Client: What surface does the binder cover on this target, the potassium transporter TrkA from Actinomycetota?

Consultant: A largely hydrophobic patch of strands, with a proline-bearing stretch and a short helix alongside. All structures here, and all verdicts on whether a swap helps or hurts binding, are computed rather than measured.

Client: The target, possibly a single domain, is: MKETSLPGVGVQYEFTTSKGRRIGVVHHHSGRRELFMCSPDDPDAATLTVRLDEEDAFALGEALDVPQVVESVSPAMYEVEGLVFEWIPITDESPADGKTIGDLRIRTETGSNVVAVLRESGPTPAPGPDFRLGVGDTLVVAGTREGIEAISGLVDGDDTAG

The starting design, a three-helix minibinder, is: MSLREILEAMEREVDKVSPGKAYDILYSSGLVVLESIRRYGRNSPEAREAVRIYRRIRRKYYRLLRRQ

Predicted complex (target, then binder):
């Protein structure tokens, strides 16, 4: 995929298909997209130009290739070894009850990320350090096995978690 | 509560918060997609749906940045 900056307009993304057809999108600074396809006989002459809003572009992307969508998410993230994802409930008498995520120092002490906090009212995604925890909450966390075990120790009150 | 429901909540929130918080939501949504792939397989309906939601979150995030 070739990217070209178009000053005053936006960014052009383009490629040539295995059959020699040039296809691309101009992503305007305004957020509008223009899909174009060039003539097989003249690669500088567009034979099709379609304006797409963001919803249209999403719909087209879904239609084109579901298997390839995974690779576009983040190949580097897919290759992270040792990543563990866990649900850690906050139960009765937990020392986490009434404390904030910042009070527990989860990221600094364990290197783990709190992806969400789940409660009856629904999930709170990517909660900030001032988010207050309580009994009945479930922490959804991602980190190393060691980091996850440390979070469990913070929640369970096992200060000898070692 | 399912990984899909977590992603849907992220989608509802990402364009209603500050850019810094929106970035945190986008990053966490990527982690949820990786977990969906690990659990269900790269080509599963569950993983494909997770990636679809992630792409909507990412689009909302870039839209938010352009408003800044």
């Amino acid at each position: 995929m070739k990217e070209t900056s178009l000053p005053g307009v936006g960014v052009q993304y383009e490629f040539t298909t295995s059959k020699g057809r040039r296809i691309g999108v101009v992503h305007h600074h305004s957020g509008r997209r223009e899909l174009f396809m060039c003539s097989p006989d003249d690669p500088d002459a567009a034979t099709l130009t379609v304006r797409l809003d963001e919803e249209d572009a999403f719909a087209l992307g879904e239609a084109l290739d579901v298997p390839q969508v995974v690779e576009s998410v983040s190949p580097a993230m897919y290759e992270v070894e040792g990543l563990v994802f866990e649900w850690i409930p906050i139960t009765d008498e937990s020392p986490a009850d009434g404390k904030t995520i910042g009070d527990l120092r989860i990221r600094t002490e364990t290197g783990s990320n709190v992806v969400a906090v789940l409660r009856e009212s629904g999930p709170t995604p990517a909660p900030g350090p001032d988010f207050r925890l309580g009994v009945g909450d479930t922490l959804v966390v991602a980190g190393t096995r060691e980091g996850i075990e440390a979070i469990s120790g913070l929640v369970d009150g096992d200060d000898t978690a070692g | 509560m399912s990984l899909r429901e977590i992603l849907e909540a992220m989608e509802r929130e990402v364009d209603k918060v500050s850019p810094g918080k929106a970035y945190d939501i986008l990053y966490s949504s990527g982690l949820v997609v990786l977990e969906s792939i690990r659990r269900y397989g790269r080509n599963s309906p569950e993983a494909r749906e997770a990636v679809r939601i992630y792409r909507r979150i990412r689009r909302k995030y870039y839209r938010l940045l352009r408003r800044q």

Take the binder swaps M10Y and R42W. Met10 rests on target Pro125, while loop residue Arg42 has no lasting contact. Do they reduce affinity?

Consultant: Yes, predicted affinity falls sharply. No reliable complex emerges. Either large ring might be hard to accommodate, but their effects can't be separated.

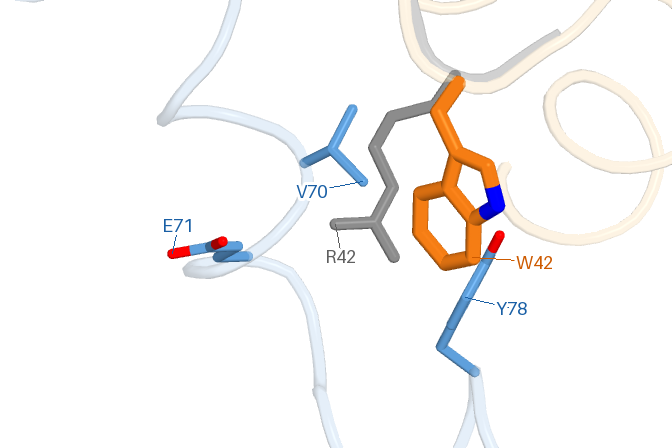
R42W near target Val70, Glu71 and Tyr78, with the old side chain gray, the new one orange and target residues blue. The close-ups each come from a single predicted structure, whose polar contacts are dashed; a bond that most other predictions lack is treated as absent in the text.

Client: Consider S28N, R42E and Y54F. Ser28, in the second helix, touches target Val115; Arg42 and third-helix Tyr54 have no steady partners. Does this mutant bind more tightly than the starting design?

Consultant: Yes, more tightly in the prediction, making it the incumbent, the best so far. Asn28 keeps Val115 and hydrogen-bonds to target Asn113. The binder shifts, bringing Glu42 against target Val69 and Phe54 against Val73. The amide's longer reach and the ring's lost hydroxyl plausibly suit those partners, though no swap is isolated.

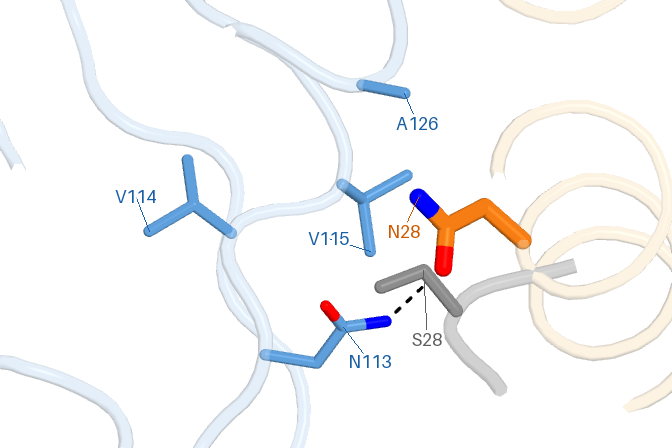
S28N with target Asn113, Val114, Val115 and Ala126.

Client: What about A9E, Y23S and R48K? Ala9, in the first helix, sits on target Pro123, Tyr23 grazes target Met77, and Arg48 has no regular contact. Do they reduce affinity?

Consultant: Yes, they are predicted to reduce it. Glu9 reaches target Pro123 and Pro125, while Ser23 and Lys48 engage nothing consistently. Prolines offer a carboxylate no charged partner, so the extra reach may be unhelpful.

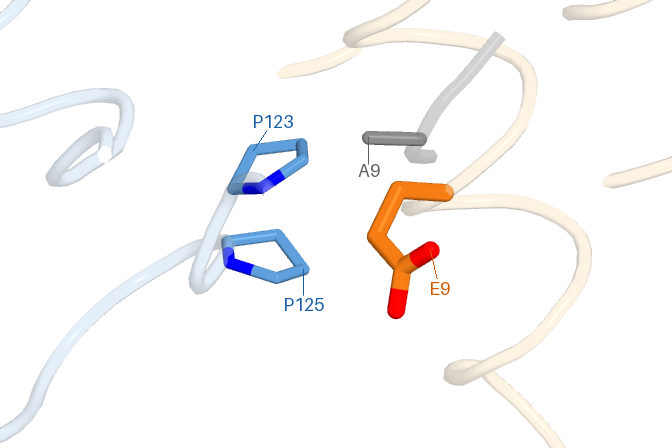
A9E with target Pro123 and Pro125.

Client: Suppose Tyr23 stays, and only A9E and R48K replace the alanine on target Pro123 and the unengaged arginine. Does affinity drop?

Consultant: Yes, computed affinity decreases, so Y23S isn't needed for a loss. Glu9 again lies against both prolines. With Lys48 still making no steady contact, the glutamate is the likelier cause.

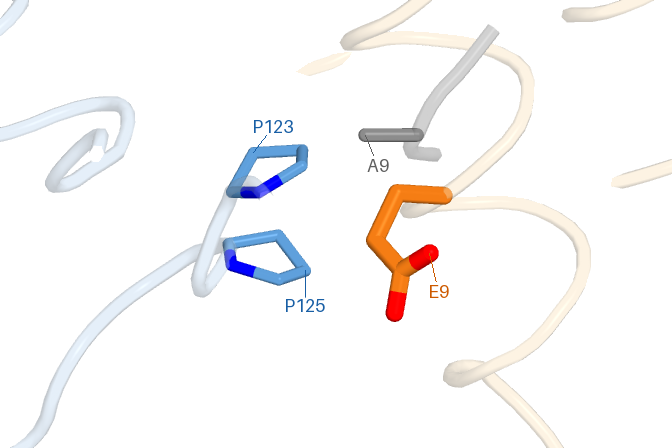
A9E beside target Pro123 and Pro125.

Client: Take V32L, L34E and E42R. Val32 meets target Phe85, Leu34 meets Val73 and Tyr78, and Glu42 meets Val69. Does this mutant bind more tightly than the incumbent?

Consultant: No, less tightly, by prediction. Leu32 adds target Val115, and the binder shifts, with Arg42 and Arg48 forming salt bridges to target Glu62 and Glu55. But Glu34 only brushes target Met77, and Phe54 leaves Val73. The ion pairs apparently don't repay the lost hydrophobic packing.

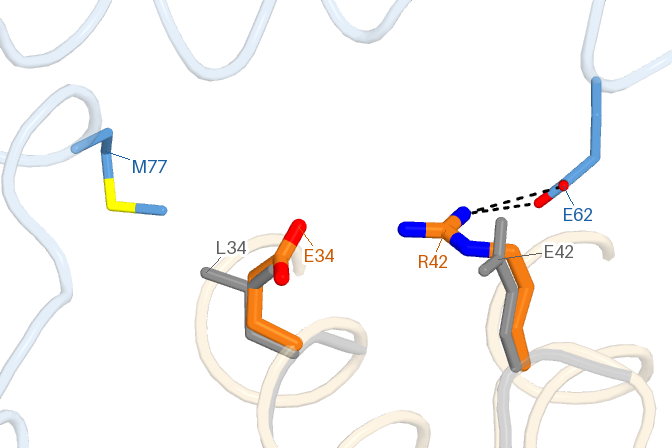
L34E and E42R with target Glu62 and Met77.

Client: How about M10F, L34F and R58Y? Met10 lies on target Pro125, Leu34 on Val73 and Tyr78, and Arg58 skims Ser72. Do they reduce affinity?

Consultant: Yes, they reduce it in the model. Phe10 spreads over target Val115, Ala116 and Pro125, Phe34 over Met77, Tyr78 and Leu83, and Tyr58 over Phe58 and Val73. However, the pose moves, and binder Ile6, Leu31 and Ile37 each lose a partner. The rings may displace packing that already fits.

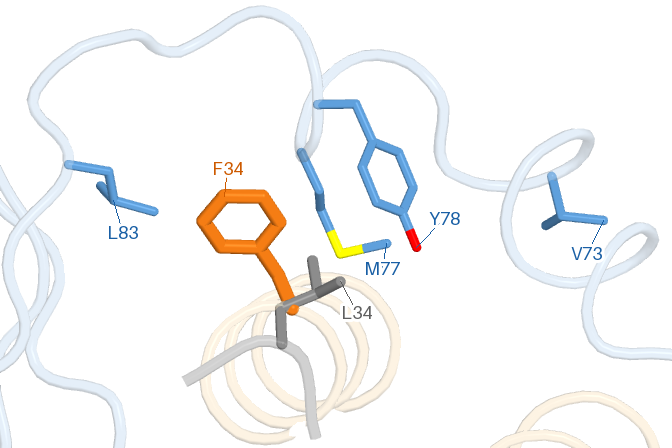
L34F with target Val73, Met77, Tyr78 and Leu83.

Client: Pair M10F with R55K. Met10 touches target Pro125; Arg55, in the third helix, forms a salt bridge with target Asp65 and a hydrogen bond with Ser72. Does affinity suffer?

Consultant: Yes, it is expected to decrease. Lys55 keeps the salt bridge but loses the hydrogen bond. Phe10 again adds target Val115 and Ala116, while binder Ile6 again leaves target Val140. That repetition suggests the ring crowds the first helix, although lysine may also contribute.

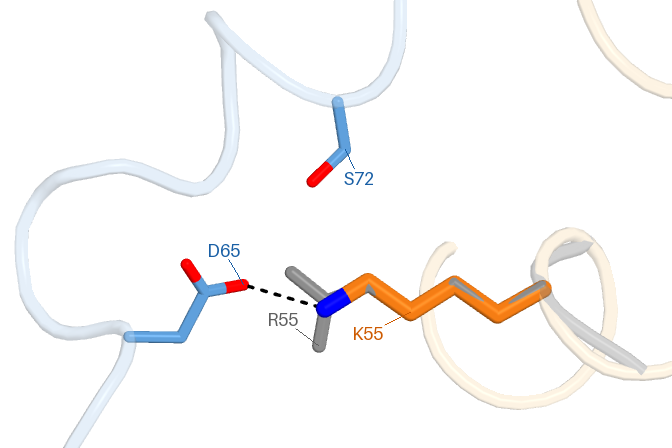
R55K with target Asp65 and Ser72.

Client: Consider A9E, L31Y and E35A. Ala9 contacts target Pro123, Leu31 contacts Tyr78 and Phe85, and Glu35 also contacts Phe85. Is binding tighter than the incumbent's?

Consultant: No, it is predicted to be far weaker, with no trustworthy pose. Enlarging one neighbor of target Phe85 while trimming another may spoil the fit there, and A9E is already suspect.

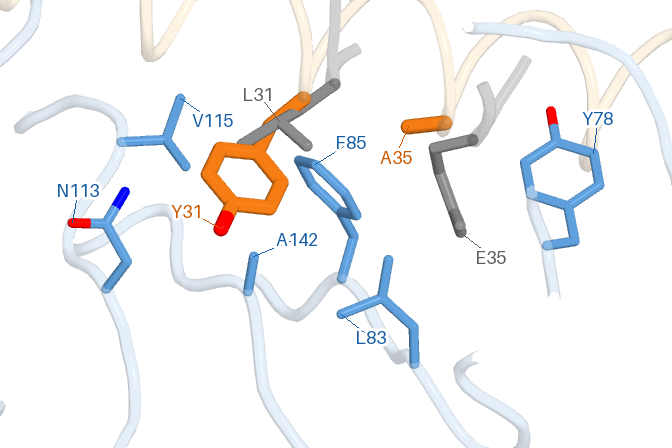
L31Y and E35A near target Tyr78, Leu83, Phe85 and Val115.

Client: What of D24A, A47F and R48F? Asp24 just reaches target Ala126, Ala47 just reaches Val69, and Arg48 has no stable partner. Do they reduce affinity?

Consultant: Yes, they reduce it greatly in the prediction, and the binder finds no dependable placement. The sparse original contacts don't explain this. Two adjacent rings might disturb the third helix or obstruct its approach.

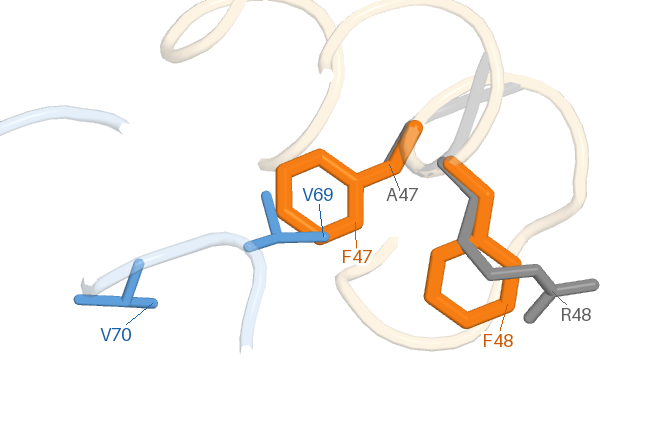
A47F and R48F near target Val69 and Val70.

Client: Take N28W and R59K. Asn28 hydrogen-bonds to target Asn113 and touches Val115; Arg59 leans on target Phe58. Does affinity fall?

Consultant: Yes, modelled affinity falls steeply. Trp28 touches both of asparagine's partners but without the hydrogen bond, and Lys59 lets go of Phe58. Bulk seems a poor substitute for a well-placed amide, though either swap could be responsible.

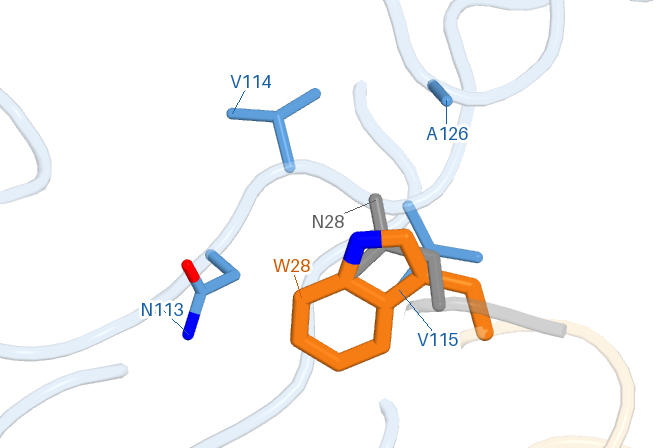
N28W with target Asn113, Val114, Val115 and Ala126.

Client: Consider E35F and R48K. Glu35, in the second helix, lies against target Phe85, and Arg48 has no lasting contact. Does this mutant bind more tightly than the incumbent?

Consultant: Yes, it is predicted to bind much more tightly, and it becomes the incumbent. Phe35 covers target Leu83, Val84 and Phe85. Binder Leu3 also gains Phe85, and Met1 makes a backbone hydrogen bond to target Trp87. Replacing a charge with a ring on this nonpolar strand is the likely reason, since Lys48 remains unengaged, but both swaps carry forward untested alone.

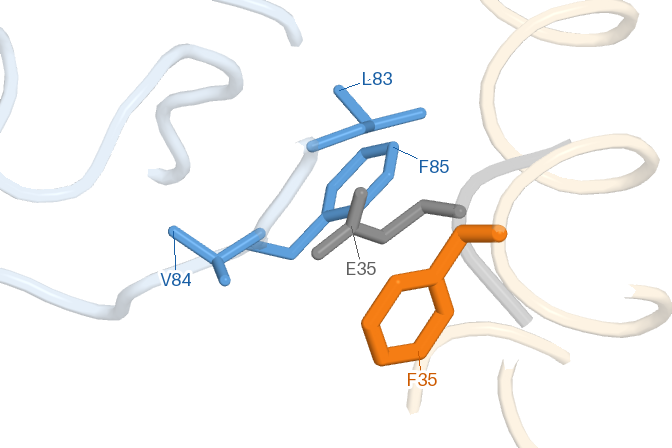
E35F with target Leu83, Val84 and Phe85.

Client: How about Y27R, L31R and F35L? Tyr27 covers target Val73 and Met77, Leu31 covers Met77, Leu83 and Phe85, and Phe35 covers Leu83 through Phe85. Do they reduce affinity?

Consultant: Yes, they reduce predicted affinity drastically, leaving no credible complex. Two charges in the hydrophobic center would probably be costly to bury, and leucine offers less surface than the ring it replaces.

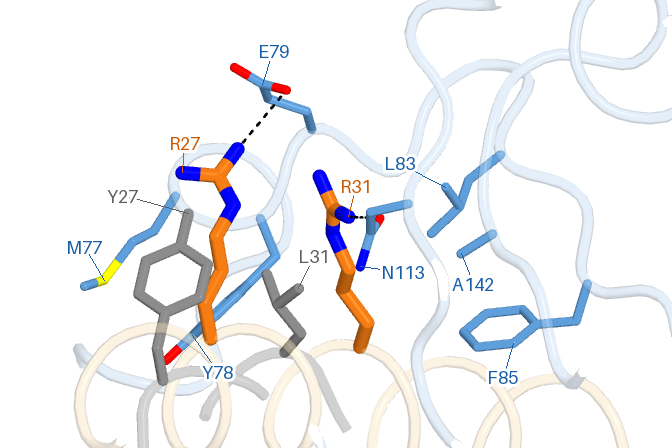
Y27R and L31R near target Met77, Tyr78, Leu83 and Phe85.

Client: Take L3I and V33I. Leu3, in the first helix, nestles against target Phe85 and Trp87, and Val33 touches target Val70. Does affinity decrease?

Consultant: Yes, computed affinity drops a long way. Ile3 only grazes Trp87, and Ile33 has no steady partner. Binder Met1 loses its hydrogen bond, and Phe35 slips off target Leu83 and Val84. Shape evidently matters as well as hydrophobicity; isoleucine's branch near the backbone may fit poorly at position 3, or its extra carbon at 33.

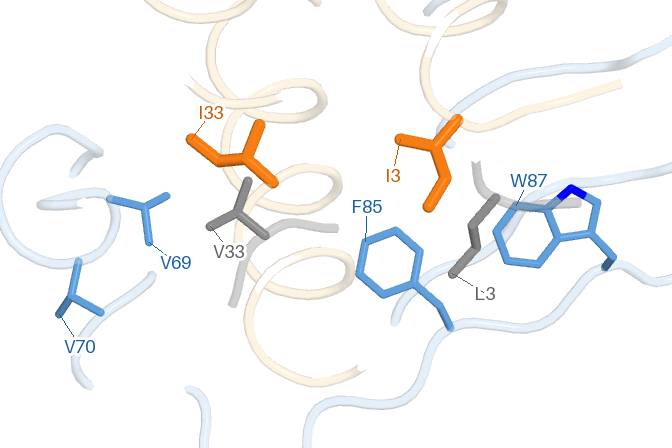
L3I and V33I with target Val69, Val70, Phe85 and Trp87.

Client: Consider L3S, M10T and R66Q. Leu3 contacts target Phe85 and Trp87, Met10 contacts Pro125, and Arg66 nothing consistently. Is binding tighter than the incumbent's?

Consultant: No, the model has it much weaker, without a convincing pose. Short polar side chains at 3 and 10 would probably strip the first helix of two hydrophobic anchors.

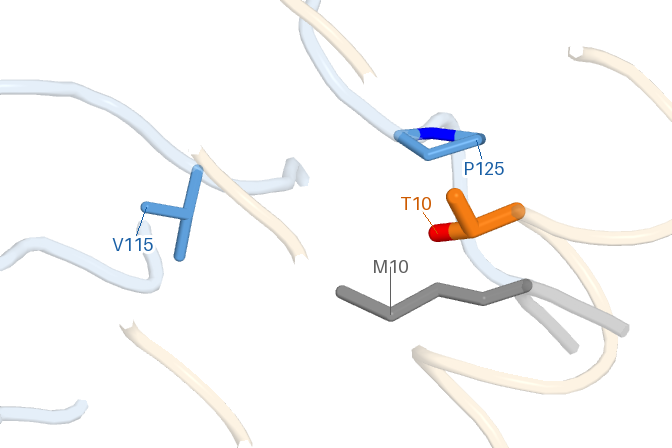
M10T near target Val115 and Pro125.

Client: What about Y27N and L31Y? Tyr27 lies over target Val73 and Met77, and Leu31 among Met77, Leu83 and Phe85. Do they reduce affinity?

Consultant: Yes, they are expected to reduce it severely. Asn27 hydrogen-bonds to target Ser74 and Tyr31 reaches target Ala142, but both abandon Met77. Binder Leu3 also loses target Phe85, and Met1 and Ile6 lose their contacts with Trp87. One new hydrogen bond seems little compensation for that disrupted packing.

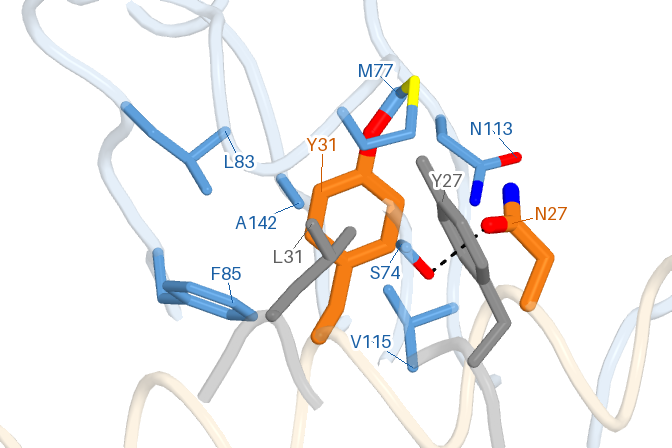
Y27N and L31Y with target Ser74, Met77, Leu83, Phe85 and Ala142.

Client: Take I6N, R59K and Y62H. Ile6 sits against target Trp87 and Val140, Arg59 against Phe58, and Tyr62 has no regular partner. Does affinity fall?

Consultant: Yes, predicted affinity plunges, and no pose is reliable. An amide probably suits that oily pocket badly, although R59K also featured in an earlier large loss and may share the blame.

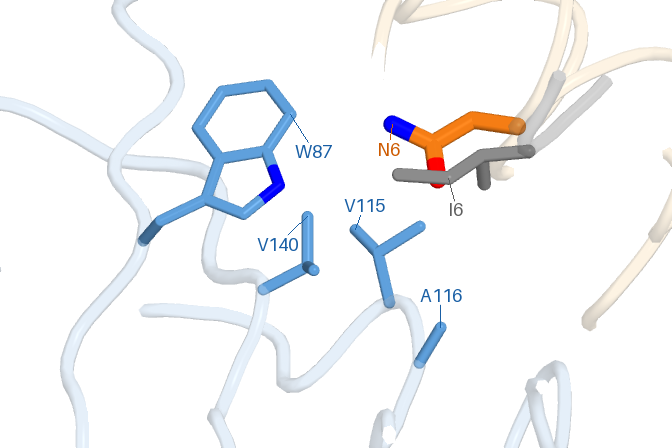
I6N near target Trp87, Val115, Ala116 and Val140.

Client: Which design is best overall?

Consultant: The incumbent carrying S28N, E35F, R42E, R48K and Y54F. It is predicted to bind far better than the starting design, with a confidently modelled interface. Its sequence is: MSLREILEAMEREVDKVSPGKAYDILYNSGLVVLFSIRRYGENSPEAKEAVRIFRRIRRKYYRLLRRQ

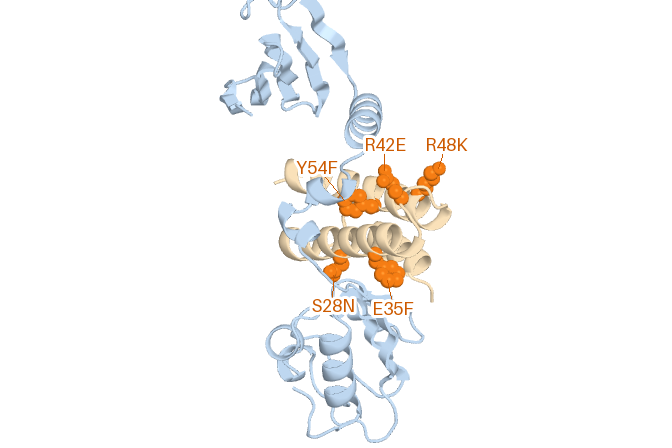
The final complex, with the target pale blue, the binder pale orange and side chains that differ from the start as orange spheres.

Client: So what does this target want from a binder?

Consultant: The predictions favor a closely fitted hydrophobic center. In the binder's second helix, that means an aromatic at 35 over target Leu83 through Phe85, leucines at 31 and 34 against Met77 and Leu83, and Tyr27 over Val73 and Met77. In the first helix, Leu3 and Ile6 hold target Trp87, while small Ala9 and flexible Met10 lie on the prolines. In the third, Phe54 covers target Val69 and Val73.

Polar groups are favored where they have partners: binder Asn28 with target Asn113, Arg38 with the backbone of Tyr78 and Val80, Arg58 with Asp65, and Arg63 with Glu54.

Since the swaps come in groups, the cautions are inferences. The predictions disfavor charged or small polar replacements for the hydrophobic anchors, glutamate at 9, rings at 10, 28 or 31, and trading away snug packing for extra contacts elsewhere.